# Tuning a minibinder against ribosomal RNA methyltransferase H

The surface covered by the binder was a patch of helices and neighbouring loops, mixing aliphatic, aromatic and charged side chains. It belonged to ribosomal RNA large subunit methyltransferase H from a Paracoccaceae bacterium, possibly represented here by a single domain.

Target sequence: MHIHICAVGRMKRGPTLDLCADYQQRFNRNGRLLGFKTINLIEIETKTKSDQEMEAQSLERLIPKGTTLIGLDEFGEQLNSTEFAHLLKDMREQNKSDLGFVIGGADGLSPKFKSSCTKLISFGRMVWPHMLVRVMLSEQLYRASTILLKSPYHRV

The 71-residue starting binder: SEEDELSEQDRAFLVRFAAKGILDAEALRKRRPTPEQVREIIRRFRERAAEEGLNPLWAEVVVAYLESYLQ

A model of the two together, with the target as the first chain:
């Protein structure tokens, strides 16, 4: 199963980018044992001033057709690490070819784009800066991979 | 992995403490925060992170984000 991280804006050099890259690389190593392909990063450039619909259209052009979409939204469902790991496992067991996690820009995802998501999830009831949401997602993906490798359920 | 791994407790503390610091900075951004106001938010976050024992790698990420307001 291909996993896509789809985000508005490019992350600059610094500890935030380094930590994202480190978690994603750790996930990729474990993911090969779990039936996950290397994470594909889909970033769109932001213009000086753009809106949610322009951002949504740009993402739609780059996201592979037929991708199952999970939007990151402050009002989405809050999952603990075990529940997030089970979400990943369930998608793999359903033979989904492409799973995309979508992070909007500073103003979030457009309402139309959110309605096209299979699920909306949240890392808290607060408005997170979209740049930190990317770090949190990368950590949770890595943590989910460790849970799935170490779970007694994997005895099959 | 050892100290690099984010525990459930560290994740819960990060959500609580990073959210507070980030929300304070976002509220101030709408009001054109002064560098002094941003440094005070960073100082409060560092004190809170140290008191609660937040993972230092995540503390660095939150501080780096907050420091972007000093541009």
């Amino acid at each position: 199963m291909h996993i896509h991280i789809c985000a508005v804006g490019r992350m600059k050099r610094g500890p935030t980018l380094d930590l994202c890259a480190d978690y994603q690389q750790r996930f990729n190593r474990n993911g090969r044992l779990l039936g996950f392909k290397t994470i594909n990063l889909i970033e769109i450039e932001t213009k000086t001033k753009s809106d949610q619909e322009m951002e949504a259209q740009s993402l739609e052009r780059l996201i592979p057709k037929g991708t199952t979409l999970i939007g990151l939204d402050e009002f989405g469902e809050q999952l603990n690490s075990t529940e997030f790991a089970h979400l990943l496992k369930d998608m793999r067991e359903q033979n989904k070819s492409d799973l995309g996690f979508v992070i909007g820009g500073a103003d979030g995802l457009s309402p139309k784009f959110k309605s096209s998501c299979t699920k909306l999830i949240s890392f808290g009831r607060m408005v997170w800066p979209h740049m930190l949401v990317r770090v949190m997602l990368s950590e949770q993906l890595y943590r989910a991979s460790t849970i799935l490798l170490k779970s007694p359920y994997h005895r099959v | 992995s050892e100290e690099d791994e984010l525990s459930e407790q560290d994740r819960a503390f990060l959500v609580r403490f990073a959210a507070k610091g980030i929300l304070d900075a976002e509220a101030l951004r709408k009001r054109r925060p002064t560098p002094e106001q941003v440094r005070e938010i960073i100082r409060r976050f560092r004190e809170r992170a140290a008191e609660e024992g937040l993972n230092p790698l995540w503390a660095e990420v939150v501080v780096a984000y907050l420091e972007s307001y000093l541009q």

All structures and changes in binding were predicted by computation, and none was checked by experiment. Each variant was made from the incumbent, the best design up to that point, and compared with it. Mutations always refer to the binder.

## 1. R11T and V61I

Together, R11T and V61I were expected to weaken the complex. The first shortened and neutralized a side chain in helix 1, and the second enlarged one in helix 4. Neither the starting design nor the variant had a reliable docking position, so no contact could explain the loss.

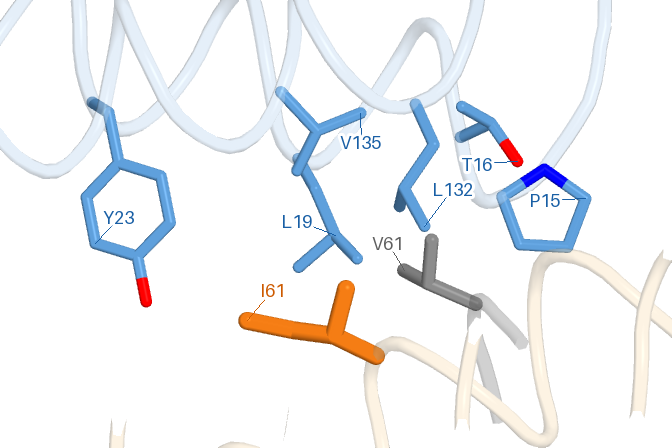
V61I near target Pro15, Thr16 and Leu19, with the old side chain in gray, the new one in orange and the target's residues in blue. In every panel, a dashed line is a polar contact in that particular model; only those that persist from model to model count as bonds in the text.

## 2. E8L and L57V

The E8L and L57V variant was predicted to perform worse than the incumbent. It exchanged an acid for a hydrophobe in helix 1 and trimmed a hydrophobe in helix 4. Its placement on the target remained uncertain.

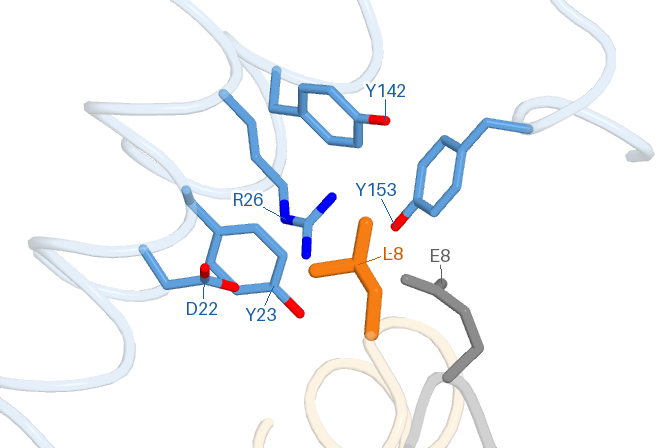
E8L near target Tyr23, Arg26 and Tyr142, with the old binder laid onto the new pose.

## 3. D4E and R11K

For D4E with R11K, the computed verdict was detrimental. Both mutations preserved charge, lengthening an acid in the N-terminal loop and swapping one base for another in helix 1. With no trustworthy pose, the cause was unclear.

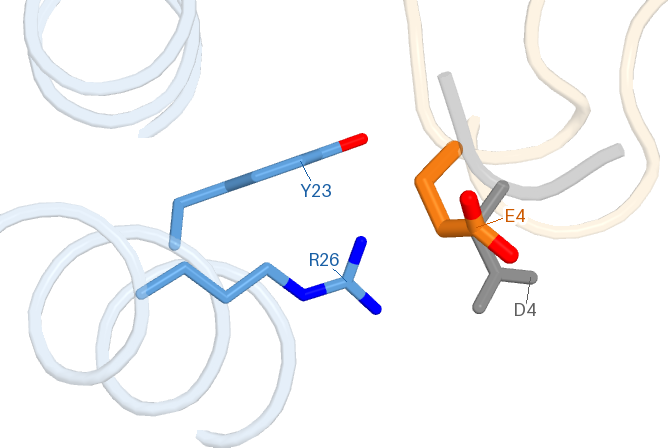
D4E near target Tyr23 and Arg26.

## 4. R11S and L14Y

R11S and L14Y were expected to loosen binding. Helix 1 lost a positive charge and, one turn along, gained an aromatic ring, but the binder still found no well-defined seat.

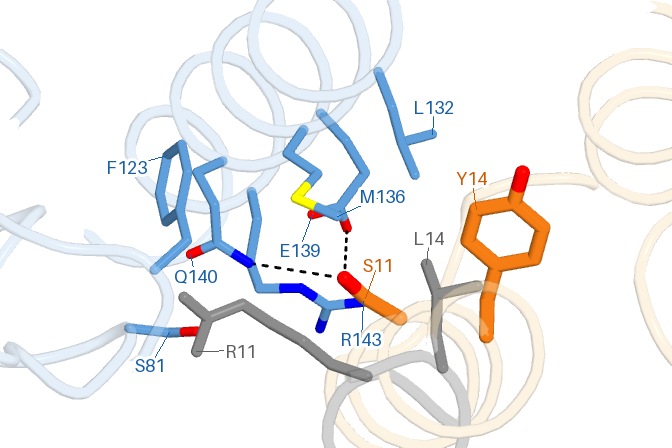
R11S and L14Y near target Phe123, Met136, Glu139 and Arg143.

## 5. E8N and I22V

The variant carrying E8N and I22V was modelled as roughly on par with the incumbent. Removing a charge from helix 1 and shortening a loop side chain left the docking unresolved, and neither mutation was kept.

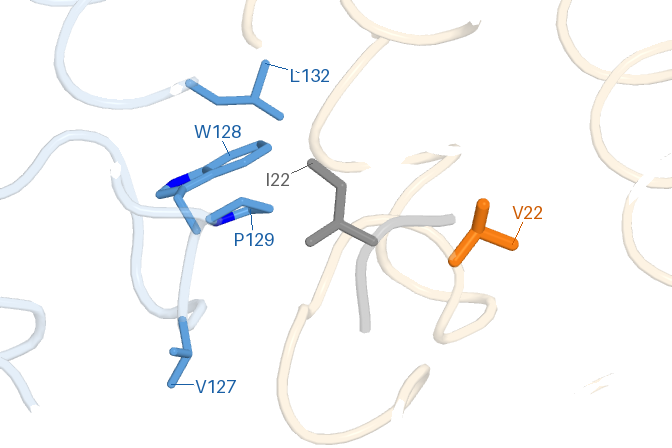
I22V near target Trp128, Pro129 and Leu132.

## 6. L57E and Y65K

The prediction for L57E with Y65K was unfavorable. Both placed charges where helix 4 had carried largely hydrophobic side chains. Such swaps can cost packing, although no dependable pose was available to show it here.

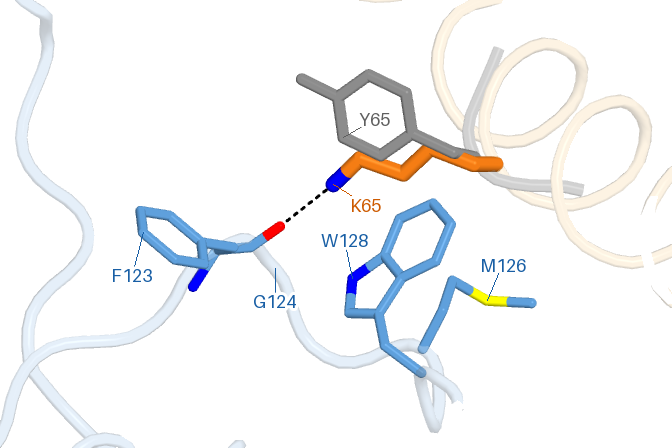
Y65K near target Phe123, Met126 and Trp128, with the old binder laid onto the new pose.

## 7. R11T and E60F

R11T paired with E60F was expected to weaken the complex, and the starting design remained the incumbent. Phe60 replaced an acid in helix 4, and the pose was again uncertain. Every variant that replaced binder Arg11 had fared worse, hinting that it mattered, though each carried a second mutation.

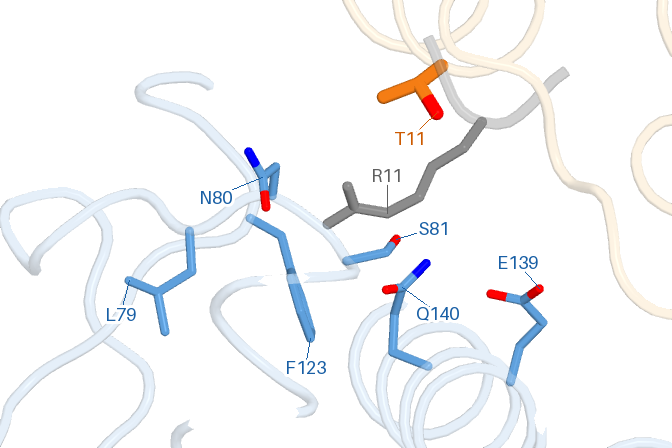
R11T near target Ser81, Phe123 and Glu139.

## 8. E5Y and A18F

The E5Y and A18F variant was predicted to perform far better than the incumbent and took its place. A credible pose now appeared. In the binder's N-terminal loop, Tyr5 lay against target Tyr142, Arg143 and Thr146, and hydrogen-bonded to that threonine. In helix 1, Phe18 nestled against target Trp128, Pro129 and Leu132.

Aromatic rings offer broad faces for burial, and these plausibly anchored the binder at separate spots. Because they arrived together, neither could be given the credit alone.

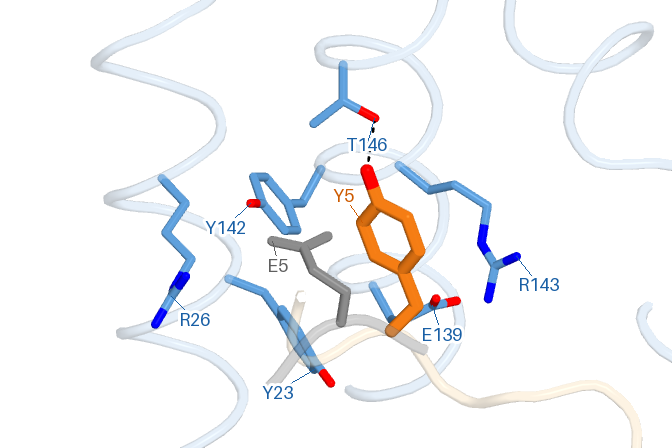
E5Y near target Tyr142, Arg143 and Thr146.

## 9. E3F and A25F

For E3F with A25F, the computed verdict was strongly detrimental. In the binder's loop, Glu3 had grazed target Tyr142, whereas Phe3 only brushed target Arg26. In helix 2, Phe25 rested on target Pro129, as Ala25 had. The added rings found little new to hold, but these contacts did not explain so large a loss.

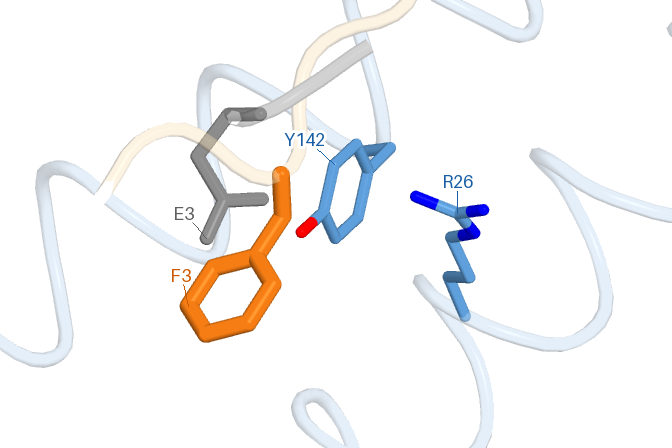
E3F near target Arg26 and Tyr142.

## 10. D4I and V15Y

D4I and V15Y were expected to strengthen the complex, and both were carried forward. Binder Asp4 had formed a salt bridge with target Arg26. Ile4 gave that up but packed among target Leu19, Tyr23, Arg26, Tyr142 and Tyr153, keeping the backbone hydrogen bond to Tyr23. In helix 1, Tyr15 covered target Met126 and Trp128, as Val15 had.

The loop also rearranged. Binder Tyr5 left target Tyr142, Arg143 and Thr146 for Tyr153 and Arg155, while binder Leu6 gained a backbone hydrogen bond to target Tyr153. Filling a tyrosine-rich hollow may have been worth more than an ion pair, though the larger side chain at position 15 could also have helped.

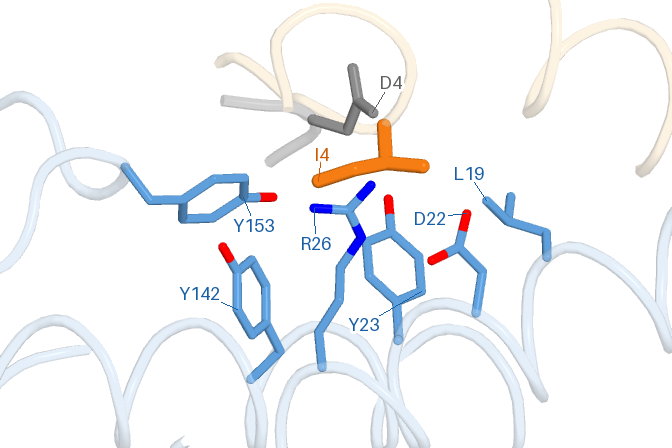
D4I near target Leu19, Tyr23, Arg26, Tyr142 and Tyr153.

## 11. A50E and L57K

The A50E and L57K variant was predicted to outperform the incumbent and replaced it. Position 50, in helix 3, made no lasting contact with the target before or after. In helix 4, Lys57 leaned on target Leu19 as Leu57 had; a lysine can pack with its hydrocarbon stem while its charge stays in water. The unchanged contacts left the gain unexplained.

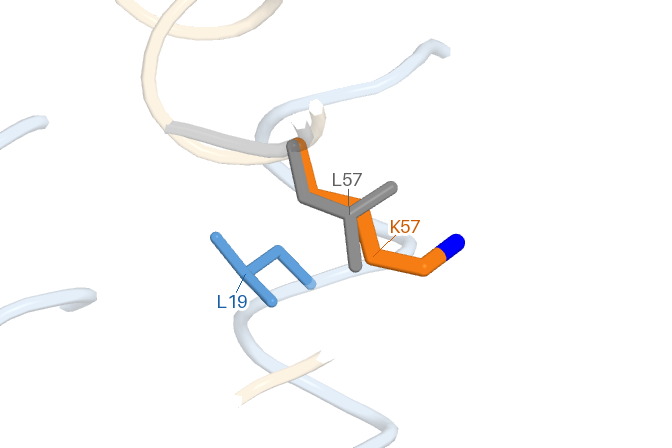
L57K beside target Leu19.

## 12. Y5K and E8M

The prediction for Y5K with E8M was unfavorable. Binder Tyr5 had packed against target Tyr153 and Arg155, whereas Lys5 kept Tyr153 and traded Arg155 for Val156. Neither Glu8 nor Met8 engaged the target consistently. A flexible, positive side chain was probably a poorer neighbour for the arginine than a flat ring.

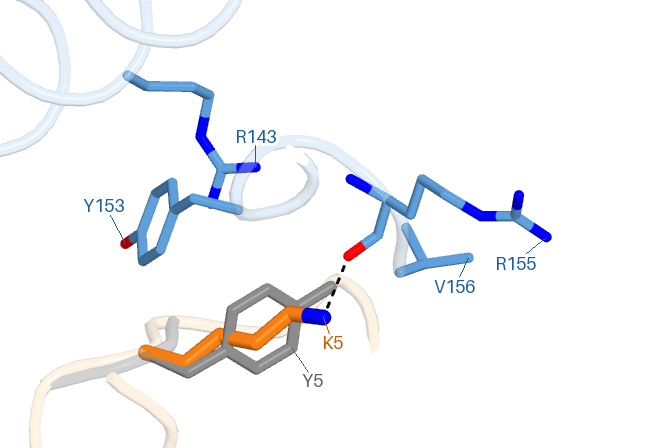
Y5K near target Arg143, Tyr153, Arg155 and Val156.

## 13. I4M and Y15F

I4M and Y15F were expected to weaken binding. Binder Met4 kept the backbone hydrogen bonds to target Tyr23 and Tyr153 and reached Asp22, but it lost the packing against Tyr142 and Tyr153. Binder Phe15 touched the same target residues as Tyr15, Met126 and Trp128. Branched isoleucine may have fitted the hollow better, although the missing hydroxyl at position 15 could not be ruled out as a cause.

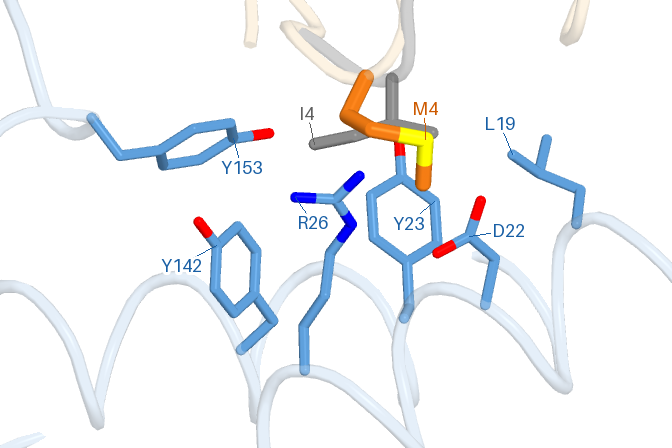
I4M near target Leu19, Asp22, Tyr23, Tyr142 and Tyr153.

## 14. L14E and K57E

The L14E and K57E variant was predicted to perform far worse than the incumbent. Binder Leu14 had packed on target Trp128, and binder Lys57 on target Leu19. With glutamates at both positions, the pose was no longer reliable. Pressing carboxylates against nonpolar surfaces strips them of water without offering a partner, a plausible cause at either site.

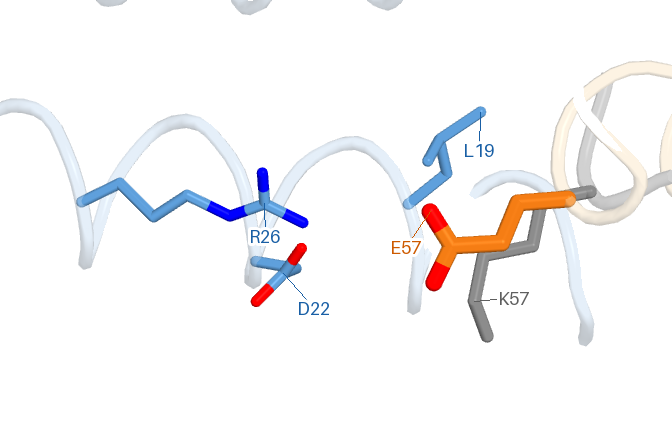
K57E near target Leu19, Asp22 and Arg26.

## 15. K57Y and V61L

For K57Y with V61L, the computed verdict was severely detrimental. Binder Lys57 and Val61, a turn apart in helix 4, had both rested on target Leu19, with Val61 also touching Thr16. After both were enlarged, the binder lost its defined placement, perhaps because this face had no room for the extra bulk.

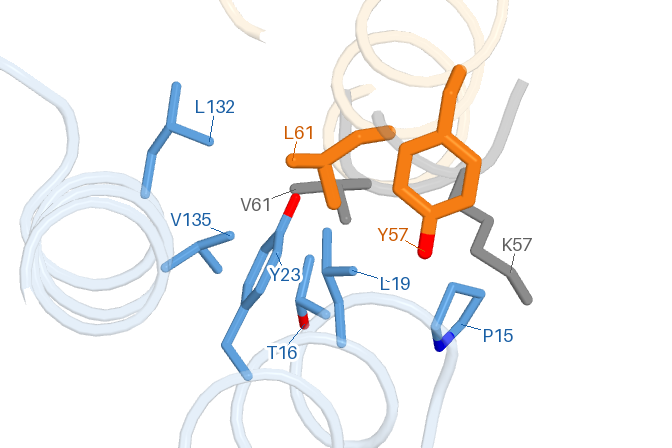
V61L and K57Y near target Pro15, Thr16, Leu19 and Tyr23.

## 16. E8R and K57G

E8R and K57G were expected to weaken the complex greatly. Binder position 8 still had no stable target contact, and Gly57 scarcely reached target Leu19. Elsewhere, binder Ile4 lost its packing on target Leu19 and Tyr153, and the salt bridge from binder Arg11 to target Glu139 disappeared. Glycine removes packing surface and tends to destabilize helices, which may have unsettled the interface, though Arg8 could have contributed.

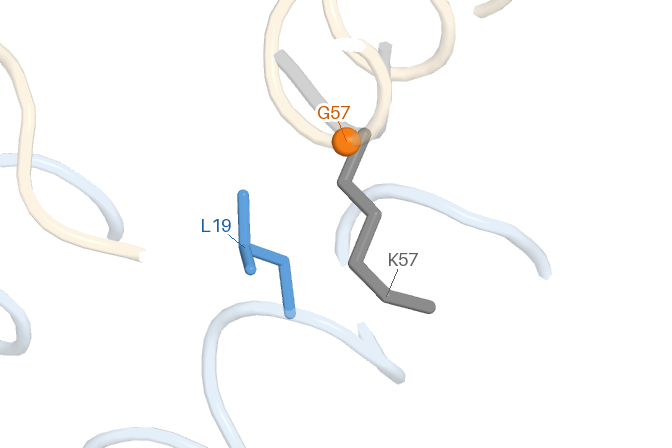
K57G beside target Leu19.

## What this target wants from a binder

The best design overall was variant 11, which carried D4I, E5Y, V15Y, A18F, A50E and L57K. It had a confidently modelled interface and was predicted to bind far better than the start.

Final sequence: SEEIYLSEQDRAFLYRFFAKGILDAEALRKRRPTPEQVREIIRRFRERAEEEGLNPKWAEVVVAYLESYLQ

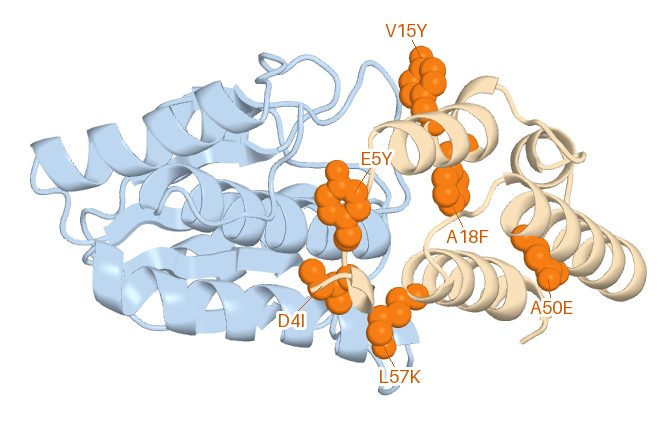
The whole final complex, with the target in pale blue, the binder in pale orange and the side chains that differ from the start as orange spheres.

In the binder's N-terminal loop, the predictions favored a branched hydrophobe at position 4, among target Leu19, Tyr23, Tyr142 and Tyr153, and an aromatic at position 5, against target Tyr153 and Arg155. The backbone of binder residues 4 and 6 added hydrogen bonds to target Tyr23, Arg143 and Tyr153.

In helix 1, they favored nonpolar and aromatic side chains, with binder Leu14, Tyr15 and Phe18 gathered around target Trp128, and Ala19 on target Met126. Binder Arg11 paired with target Glu139, despite lying near the like charge of target Arg143.

In helix 4, binder Trp58, which was never mutated, packed against target Leu19, Tyr23, Leu132, Val135, Met136 and Glu139 and hydrogen-bonded to Tyr23. Beside it, the predictions favored lysine at 57 and a compact valine at 61, both on target Leu19. Binder Glu60 and Ala64 met target Pro15, binder Tyr65 met target Pro129, and the binder's terminal Gln71 hydrogen-bonded to target Lys12.

Because mutations came in pairs, the cautions apply to combinations. The predictions most strongly disfavored acids at binder positions 14 and 57, added bulk at 57 and 61, glycine at 57 with arginine at 8, and phenylalanines at 3 and 25.